# Designing a nanobody against a DUF3489 protein

The target is a DUF3489 domain-containing protein from Alphaproteobacteria.

Target sequence: MSQMQKTETKMEPIRSEKIAAPRAGSKQAKLVAMLSRKNGITISKASEALGWQNHTTSATMTGLRKRGYEIERVDRDNKENIYVIRGETNASN

Starting nanobody (both chains numbered sequentially): EVQLVESGGGLVQAGGSLRLSCVASGITLSPIYNAWYRQPPGNERDWVATIVFRSTDYADSVKGRFTVSRDNAKNTLYLQMNSLEPEDTATYYCWDAGDEIWGQGTLVTVSS

Predicted structure:
């Protein structure tokens, strides 16, 4: 039943193996790095660092999710939401 | 105390191999995004290798010779360097996205 590997011959890869590293030096690489921080980042701060409008950042995160990045939204009382990438070991709880 | 500590550098002849380690202490190394950089003498810091989850990418000058890996259980990032050339002489630094910190560096000298 293990048929979800796509890496070589259209077979479905293991989830973490499907995620291609973004090209070094790109704005997408910078976004992934910021989302990889332990405390994540808000859309506003990511947009400021990247020179993007908030909707561009949000759309880019949607694309990253479709590529296999697990980006979690962490709701905060009376504060802008934080977004953080979940790693294989960070998901244990 | 939060830090990254590189080790494994030294003097090696061209064609040789070295394995660098970067151990995180006081923090947990990001299980997601880590990188190696190097600074040749008198030059700027250059990107060498990146690991994102299990996916890796390399600078063209090291591709096929260097391999980055991460052992999350040991809180350690590695760089295996094979077929070393004098142009690989540099101080090598690791970087952790989780805490946005650099190591202090380890010197690699490759003699001809």
């Amino acid at each position: 039943m293990s048929q979800m590997q796509k890496t070589e011959t259209k077979m479905e890869p293991i989830r973490s193996e499907k995620i291609a590293a973004p090209r070094a030096g790109s704005k997408q690489a910078k976004l992934v790095a910021m989302l990889s921080r332990k405390n994540g980042i808000t859309i506003s701060k990511a947009s400021e660092a990247l020179g993007w409008q908030n909707h561009t950042t949000s759309a880019t995160m949607t694309g990253l999710r479709k590529r296999g990045y697990e980006i979690e939204r962490v709701d905060r009382d009376n504060k802008e939401n934080i977004y953080v990438i979940r790693g294989e070991t960070n998901a244990s709880n | 105390e939060v830090q990254l500590v590189e080790s494994g550098g030294g003097l090696v002849q061209a064609g040789g191999s070295l394995r660098l380690s970067c151990v995180a202490s006081g923090i947990t190394l990001s299980p997601i995004y880590n990188a190696w950089y190097r600074q040749p003498p008198g030059n700027e810091r250059d990107w060498v290798a990146t690991i994102v989850f299990r996916s890796t990418d390399y600078a063209d000058s090291v591709k096929g010779r260097f391999t980055v890996s991460r052992d999350n259980a040991k809180n350690t990032l590695y760089l295996q360097m094979n077929s070393l050339e004098p142009e690989d002489t540099a101080t090598y630094y690791c970087w952790d996205a989780g805490d946005e910190i650099w190591g202090q560096g380890t010197l690699v000298t490759v003699s001809s």

Every structure and binding change described here comes from computation, not from experiment.

## Trial 1

Problem: The starting nanobody is the first reference, the design to beat. What does E100→W in its CDR3 do?

Solution: Predicted binding is much stronger. The binder's E100 forms a salt bridge with R37, in a target loop. W100 gives up that charge pairing but still lies against R37, and also reaches the target's helical residues A33 and M34. The binder's A97 gains contact with A33 too. Covering this nonpolar patch with a broad ring is probably worth more than the salt bridge. This variant becomes the reference, and each trial builds on the reference of the moment.

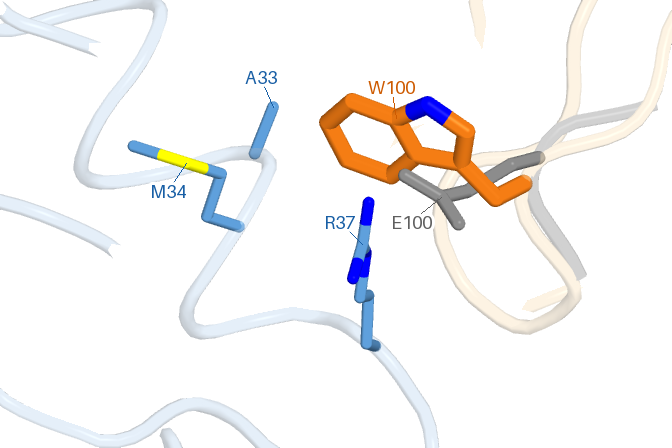
E100→W with the old side chain in gray, the new one in orange, and target residues A33, M34 and R37 in blue. Dashes in these pictures mark polar contacts in a single prediction; the text counts only contacts that most of the models share.

## Trial 2

Problem: How does the binder respond to I32→L in CDR1?

Solution: The predicted effect is strongly negative. I32 rests against the target's helical S36 and strand residues I85 and G87. Leucine keeps S36 and I85 but loses G87. The two side chains are equal in size and similarly hydrophobic, so shape is the likely issue: isoleucine branches closer to the backbone. The reference keeps I32.

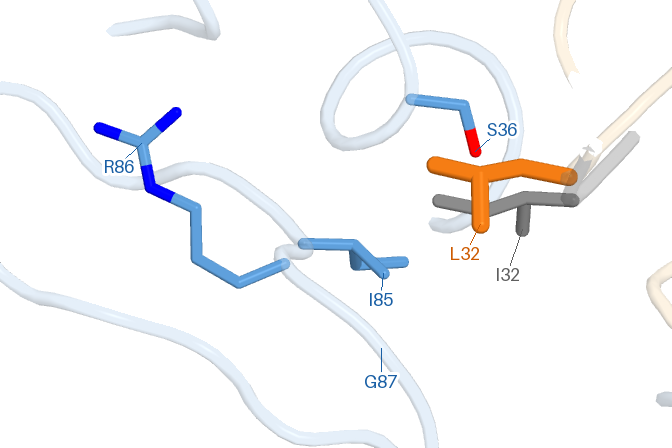
I32→L beside target residues S36, I85, R86 and G87.

## Trial 3

Problem: What follows from combining T28→Y and Y33→L in CDR1 with G98→Y in CDR3?

Solution: Predicted binding is far weaker, and the variant cannot be placed reliably on the target. In the reference, the binder's T28 and G98 both make backbone hydrogen bonds with the target's loop residue K38, while Y33 covers helical V32 and A33. Tyrosines might crowd the loop, and leucine offers the helix less surface, but the edits cannot be judged separately. None is kept.

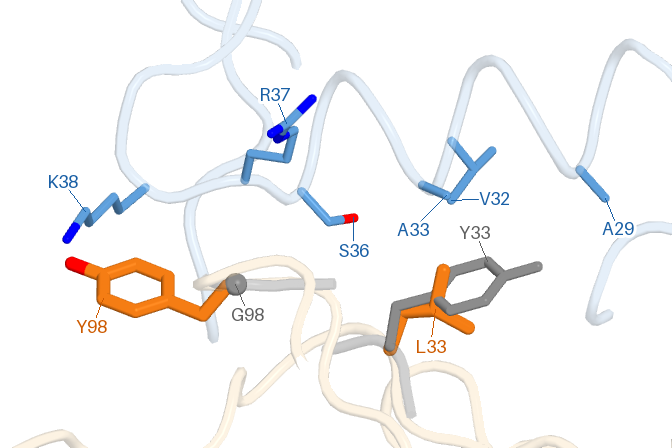
Y33→L and G98→Y near target residues V32, A33, R37 and K38.

## Trial 4

Problem: Take V52→W in CDR2, with G98→R and W100→K in CDR3. How does the design fare?

Solution: The predicted effect is large and negative, with no trustworthy binding arrangement. The binder's V52 sits against the target's A21 and Y69, where tryptophan may be too bulky. The CDR3 edits remove the useful ring at 100 and put positive charges near the target's R37 and K38. Any of these could contribute, and the reference stands.

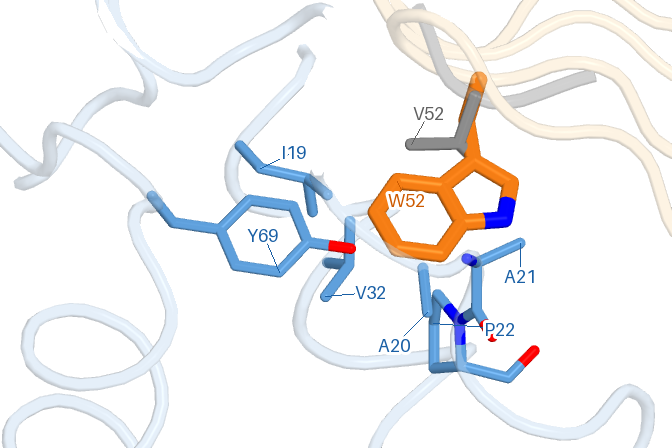
V52→W, laid onto the reference pose, near target residues A21, P22 and Y69.

## Trial 5

Problem: What does G98→Y do on its own?

Solution: It makes predicted binding much weaker, and the complex becomes uncertain. The binder's G98 hydrogen-bonds to the target's K38, backbone to backbone. Glycine has no side chain and can adopt backbone angles that other residues find difficult, either of which may permit this close approach. This edit alone could account for a loss like that in trial 3. G98 stays.

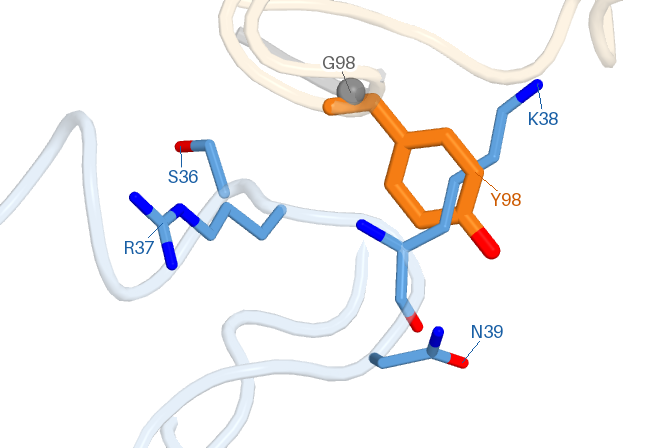
G98→Y, laid onto the reference pose, beside target residues S36 to N39.

## Trial 6

Problem: What comes of T28→I and Y33→H in CDR1, together with D57→L in CDR2?

Solution: Predicted binding falls to a much weaker level, with no dependable pose. Isoleucine removes the binder's hydroxyl at 28, near the target's K38. Histidine offers the target's V32 and A33 a smaller, more polar ring than tyrosine does. The binder's D57 only grazes the target loop from P22 to A24. The cause is unresolved, and all three edits are dropped.

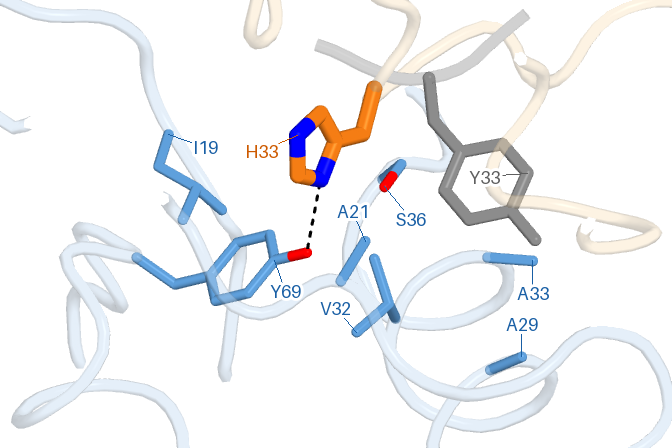
Y33→H among target residues including A29, V32, A33 and S36.

## Trial 7

Problem: Y33→N, F53→Y and G98→R alter all three CDRs. What is the result?

Solution: The predicted effect is very negative, and no reliable complex emerges. The binder's F53 lies against the target's I19, Y69, I85 and G87, a largely nonpolar site that may not welcome an added hydroxyl. Asparagine also takes the ring away from the target helix, and arginine replaces the glycine beside the target's K38. The reference is unchanged.

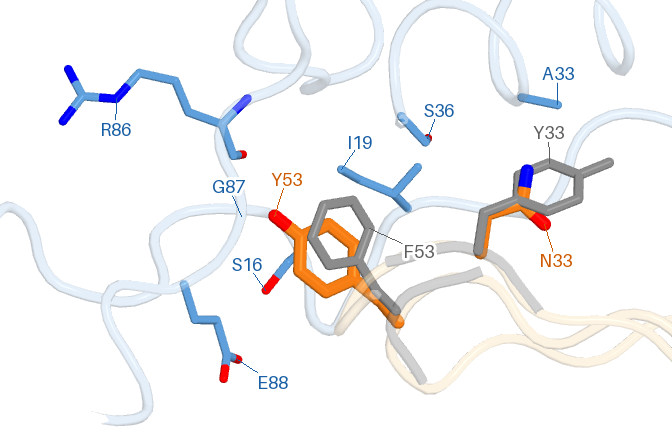
F53→Y and Y33→N, laid onto the reference pose, near target residues I19, A33, S36 and G87.

## Trial 8

Problem: What happens with I32→F in CDR1?

Solution: Predicted binding is far weaker, and the binder's placement is uncertain. The space that I32 occupies against the target's S36, I85 and G87 may not accept a larger, flat ring. Together with the leucine result, this suggests that the site needs isoleucine's particular shape and not simply a hydrophobic group. I32 remains.

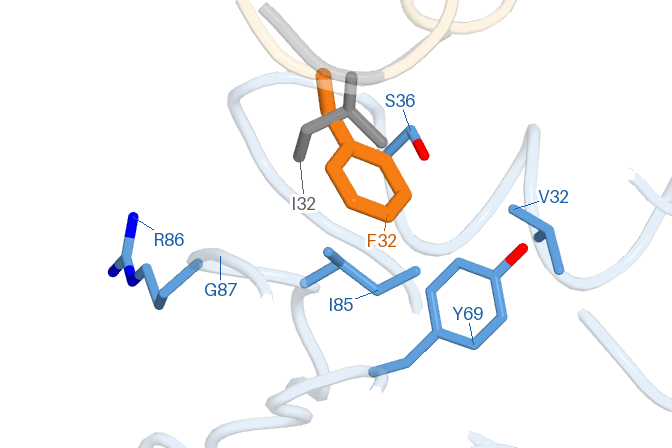
I32→F near target residues S36, Y69, I85 and G87.

## Trial 9

Problem: How does F53→L in CDR2 work alongside A97→I and D99→E in CDR3?

Solution: The set has a large negative predicted effect and yields no credible pose. Leucine shrinks the binder's side chain facing the target's Y69 and G87. Isoleucine adds bulk where the binder's A97 meets the target's A33. Glutamate keeps the charge of D99, but its extra length could disturb the salt bridge to the target's K38. No single edit can be blamed, and none is retained.

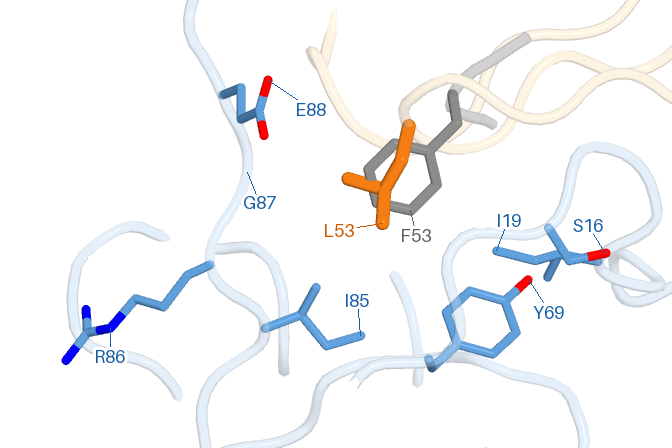
F53→L near target residues I19, Y69, G87 and E88.

## Trial 10

Problem: What if D57→S in CDR2 accompanies D99→Y and W100→E in CDR3?

Solution: Much weaker binding is predicted, without a reliable structure. Tyrosine cannot reproduce the salt bridge from the binder's D99 to the target's K38, and glutamate at 100 undoes the edit from trial 1. These look more consequential than the change at D57, on the fringe of the interface, though that is an inference. The reference holds.

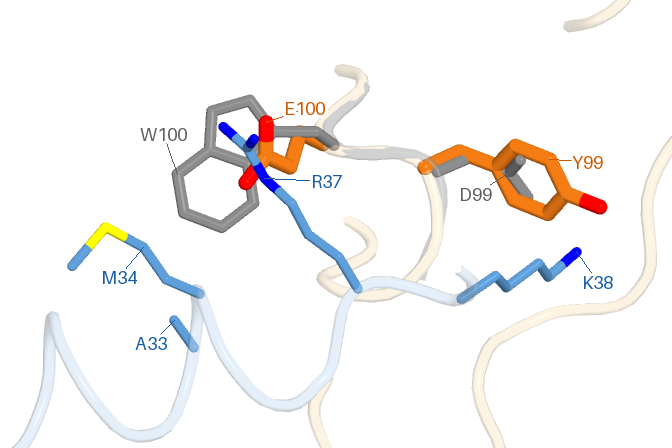
W100→E and D99→Y, laid onto the reference pose, with target residues A33, M34, R37 and K38.

## Trial 11

Problem: G98→Q, D99→H and W100→E rewrite a stretch of CDR3. What is their joint effect?

Solution: The predicted effect is heavily negative, leaving the pose in doubt. In the reference, this stretch supplies a backbone hydrogen bond and a salt bridge to the target's K38, plus a ring over its A33, M34 and R37. The variant loses the glycine, the aspartate and the ring at once, so their shares are unknown. It is set aside.

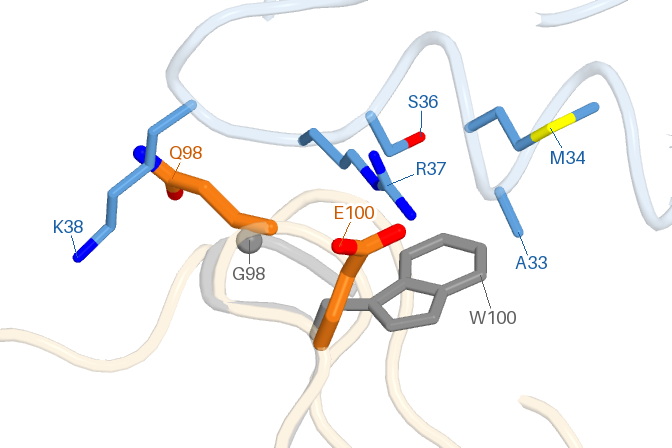
W100→E and G98→Q, laid onto the reference pose, near target residues A33, M34, R37 and K38.

## Trial 12

Problem: Consider Y33→L in CDR1, S55→R in CDR2 and D99→P in CDR3. Where does that leave the design?

Solution: Predicted binding is a great deal weaker, and no pose is convincing. The binder's S55 hydrogen-bonds to the backbone of the target's I19 and touches A20, and the much longer arginine would need a different fit. Meanwhile, leucine removes the ring over the target's V32 and A33, and proline removes the charge paired with its K38 while constraining CDR3. The reference takes none of these edits.

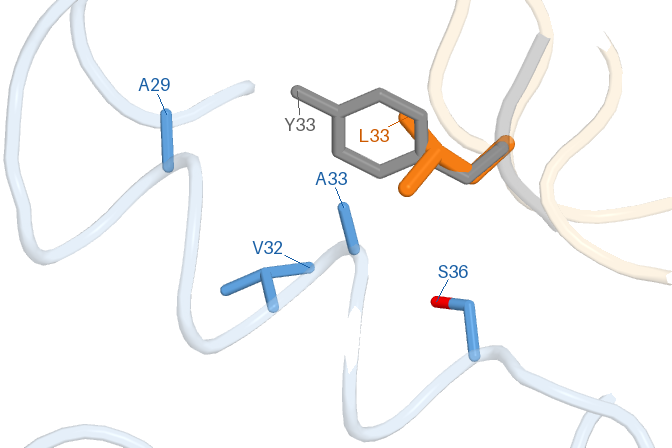
Y33→L, laid onto the reference pose, with target residues A29, V32, A33 and S36.

## Trial 13

Problem: What do Y33→W, F53→H and G98→T, one in each CDR, do together?

Solution: Their predicted effect is sharply negative, and the complex is again uncertain. Tryptophan enlarges the binder's ring against the target's V32 and A33, while histidine brings polarity to the site around its I19 and Y69. Because the glycine beside the target's K38 is also replaced, neither ring swap gets a separate test. The reference stays.

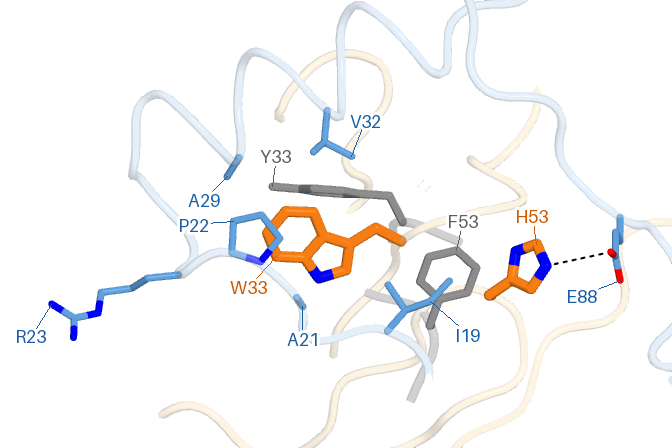
F53→H and Y33→W near target residues I19, P22, V32 and E88.

## Trial 14

Problem: What results from I27→T in CDR1 with F53→L and S55→R in CDR2?

Solution: Predicted binding is stronger, and the binder shifts on the target. Where I27 only brushes the target's K38, T27 hydrogen-bonds to it. L53 keeps the target's Y69 and G87, leaves I19 and I85, and meets E88. R55 trades serine's contacts with the target's I19 and A20 for a salt bridge to E88 and a hydrogen bond to the backbone of R67, despite the nearby positive charge of R67 itself.

Elsewhere, the binder's Y33 gains the target's P22 and W100 gains I19, while I32 loses G87 and V52 loses A21. Since this design improves without the I32 contact to G87, that contact is probably not the whole explanation for trial 2.

The new polar bonds may drive the gain, but no edit is isolated. F53→L and S55→R both appear in earlier losing sets, which shows how little a group's result says about each member. All three edits enter the new reference.

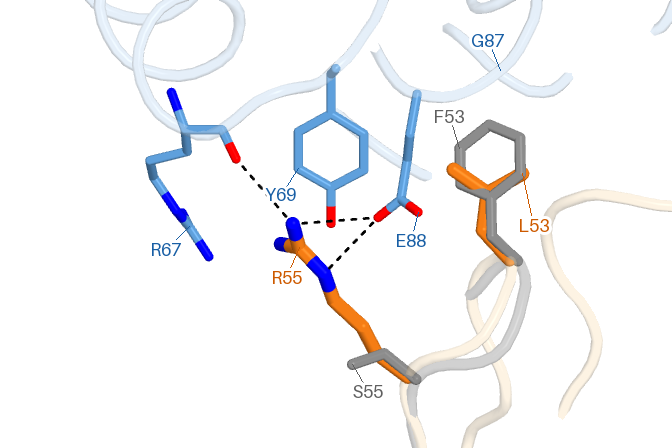
F53→L and S55→R, with the old binder laid onto the new pose, near target residues R67, Y69, G87 and E88.

## Trial 15

Problem: How do Y33→H in CDR1, R55→Q in CDR2 and W95→V in CDR3 affect the design?

Solution: Predicted binding becomes far weaker, with no well-supported pose. The binder's Y33 and W95 both lie against the target's P22 and A33, and Y33 also meets V32 and S36. Smaller side chains would probably cover less of this surface. Neutral glutamine also cannot keep the salt bridge from R55 to the target's E88. The set is discarded.

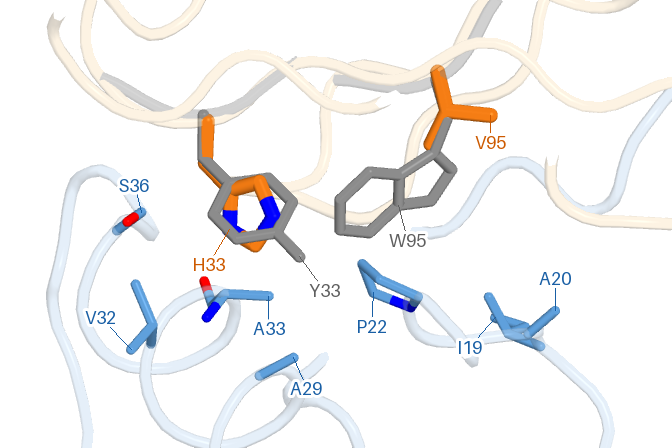
Y33→H and W95→V, laid onto the reference pose, near target residues P22, V32, A33 and S36.

## Trial 16

Problem: What does W100→E in CDR3 do by itself in this reference?

Solution: The predicted effect is negative. Glutamate restores the salt bridge with the target's R37 but gives up tryptophan's contacts with I19, A33 and M34. The pose shifts, and the binder's Y33 loses the target's P22. As in trial 1, nonpolar coverage seems more valuable here than a charge pair. W100 is retained.

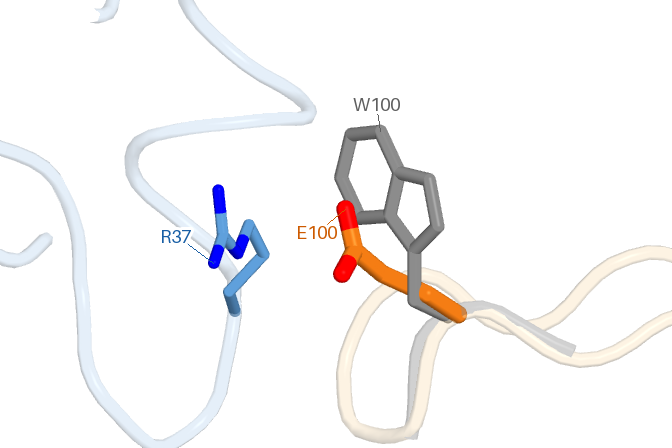
W100→E beside target residue R37, with the old binder laid onto the new pose.

## Trial 17

Problem: What is the effect of G98→D in CDR3?

Solution: Predicted binding is much weaker, and the binder has no reliable placement. An acid near the target's R37 and K38 might seem attractive, but G98 binds K38 through the backbone. Aspartate and tyrosine are each costly alone, and every set that replaces this glycine also loses. The likely requirement is glycine's small size or flexibility, so the reference keeps it.

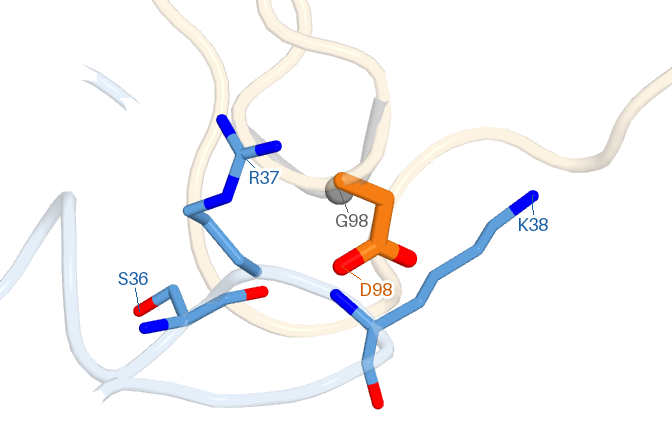
G98→D, laid onto the reference pose, with target residues S36, R37 and K38.

## Trial 18

Problem: What happens when T27→R and T28→S in CDR1 join L53→V in CDR2?

Solution: A large negative effect is predicted, and the pose is unresolved. Arginine replaces the threonine that hydrogen-bonds to the target's K38 and could repel that lysine. Valine may be too short to reach the target's Y69, G87 and E88 as leucine does. The binder's T28 now has only marginal contact with K38. The causes cannot be separated, and the reference is unchanged.

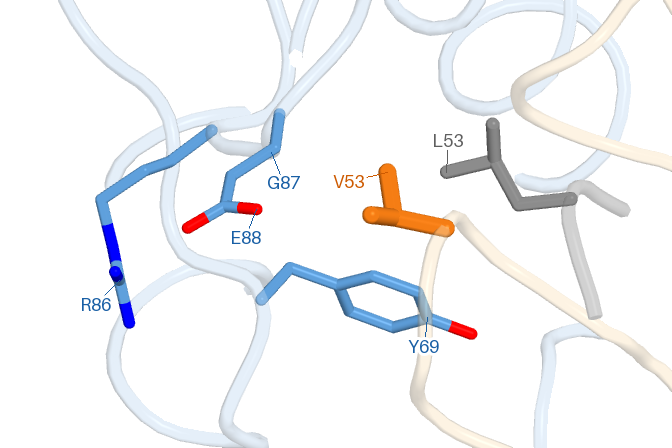
L53→V near target residues Y69, R86, G87 and E88.

## Trial 19

Problem: How does the design respond to W100→Q in CDR3?

Solution: Predicted binding is weaker. Glutamine still touches the target's R37 but loses I19, A33 and M34. As the pose shifts, the binder's Y33 leaves the target's P22, and R55 moves away from R67, losing the hydrogen bond as well as the close like charge. Neutral glutamine and acidic glutamate both fall short, suggesting that the missing ring is what matters. W100 stays.

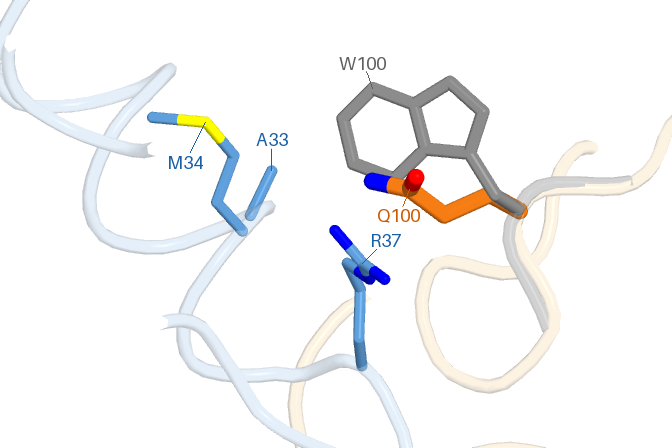
W100→Q, with the old binder laid onto the new pose, near target residues A33, M34 and R37.

## The final design

The best design is the reference from trial 14, carrying I27→T, F53→L, S55→R and E100→W. Its predicted binding is much stronger than that of the starting nanobody, although the modelled interface is only moderately certain.

Final sequence: EVQLVESGGGLVQAGGSLRLSCVASGTTLSPIYNAWYRQPPGNERDWVATIVLRRTDYADSVKGRFTVSRDNAKNTLYLQMNSLEPEDTATYYCWDAGDWIWGQGTLVTVSS

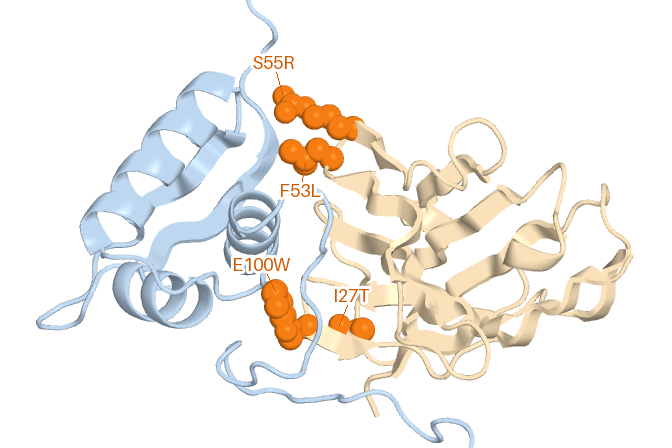
The final complex, with the target in pale blue, the binder in pale orange and the side chains that differ from the start as orange spheres.

## What this target wants from a binder

The predictions favor three features most clearly, each tested by single edits. Binder position 100 prefers a large aromatic side chain, tryptophan, over the target's I19, A33, M34 and R37. Position 98 calls for glycine, bonded to the backbone of the target's K38. Position 32 suits isoleucine against the target's S36 and I85.

Other preferences are less certain because they rest on grouped edits. The binder's Y33 and W95 supply rings for the surface around the target's P22 and A33. Its acidic D99 and polar T27 engage the target's K38. In CDR2, hydrophobic V52 and L53 meet the target's Y69, while positive R55 pairs with E88, as does the unedited R54.

The predictions argue against adding a side chain at 98, using leucine or phenylalanine at 32, and trading the ring at 100 for a polar group, even one that makes a salt bridge.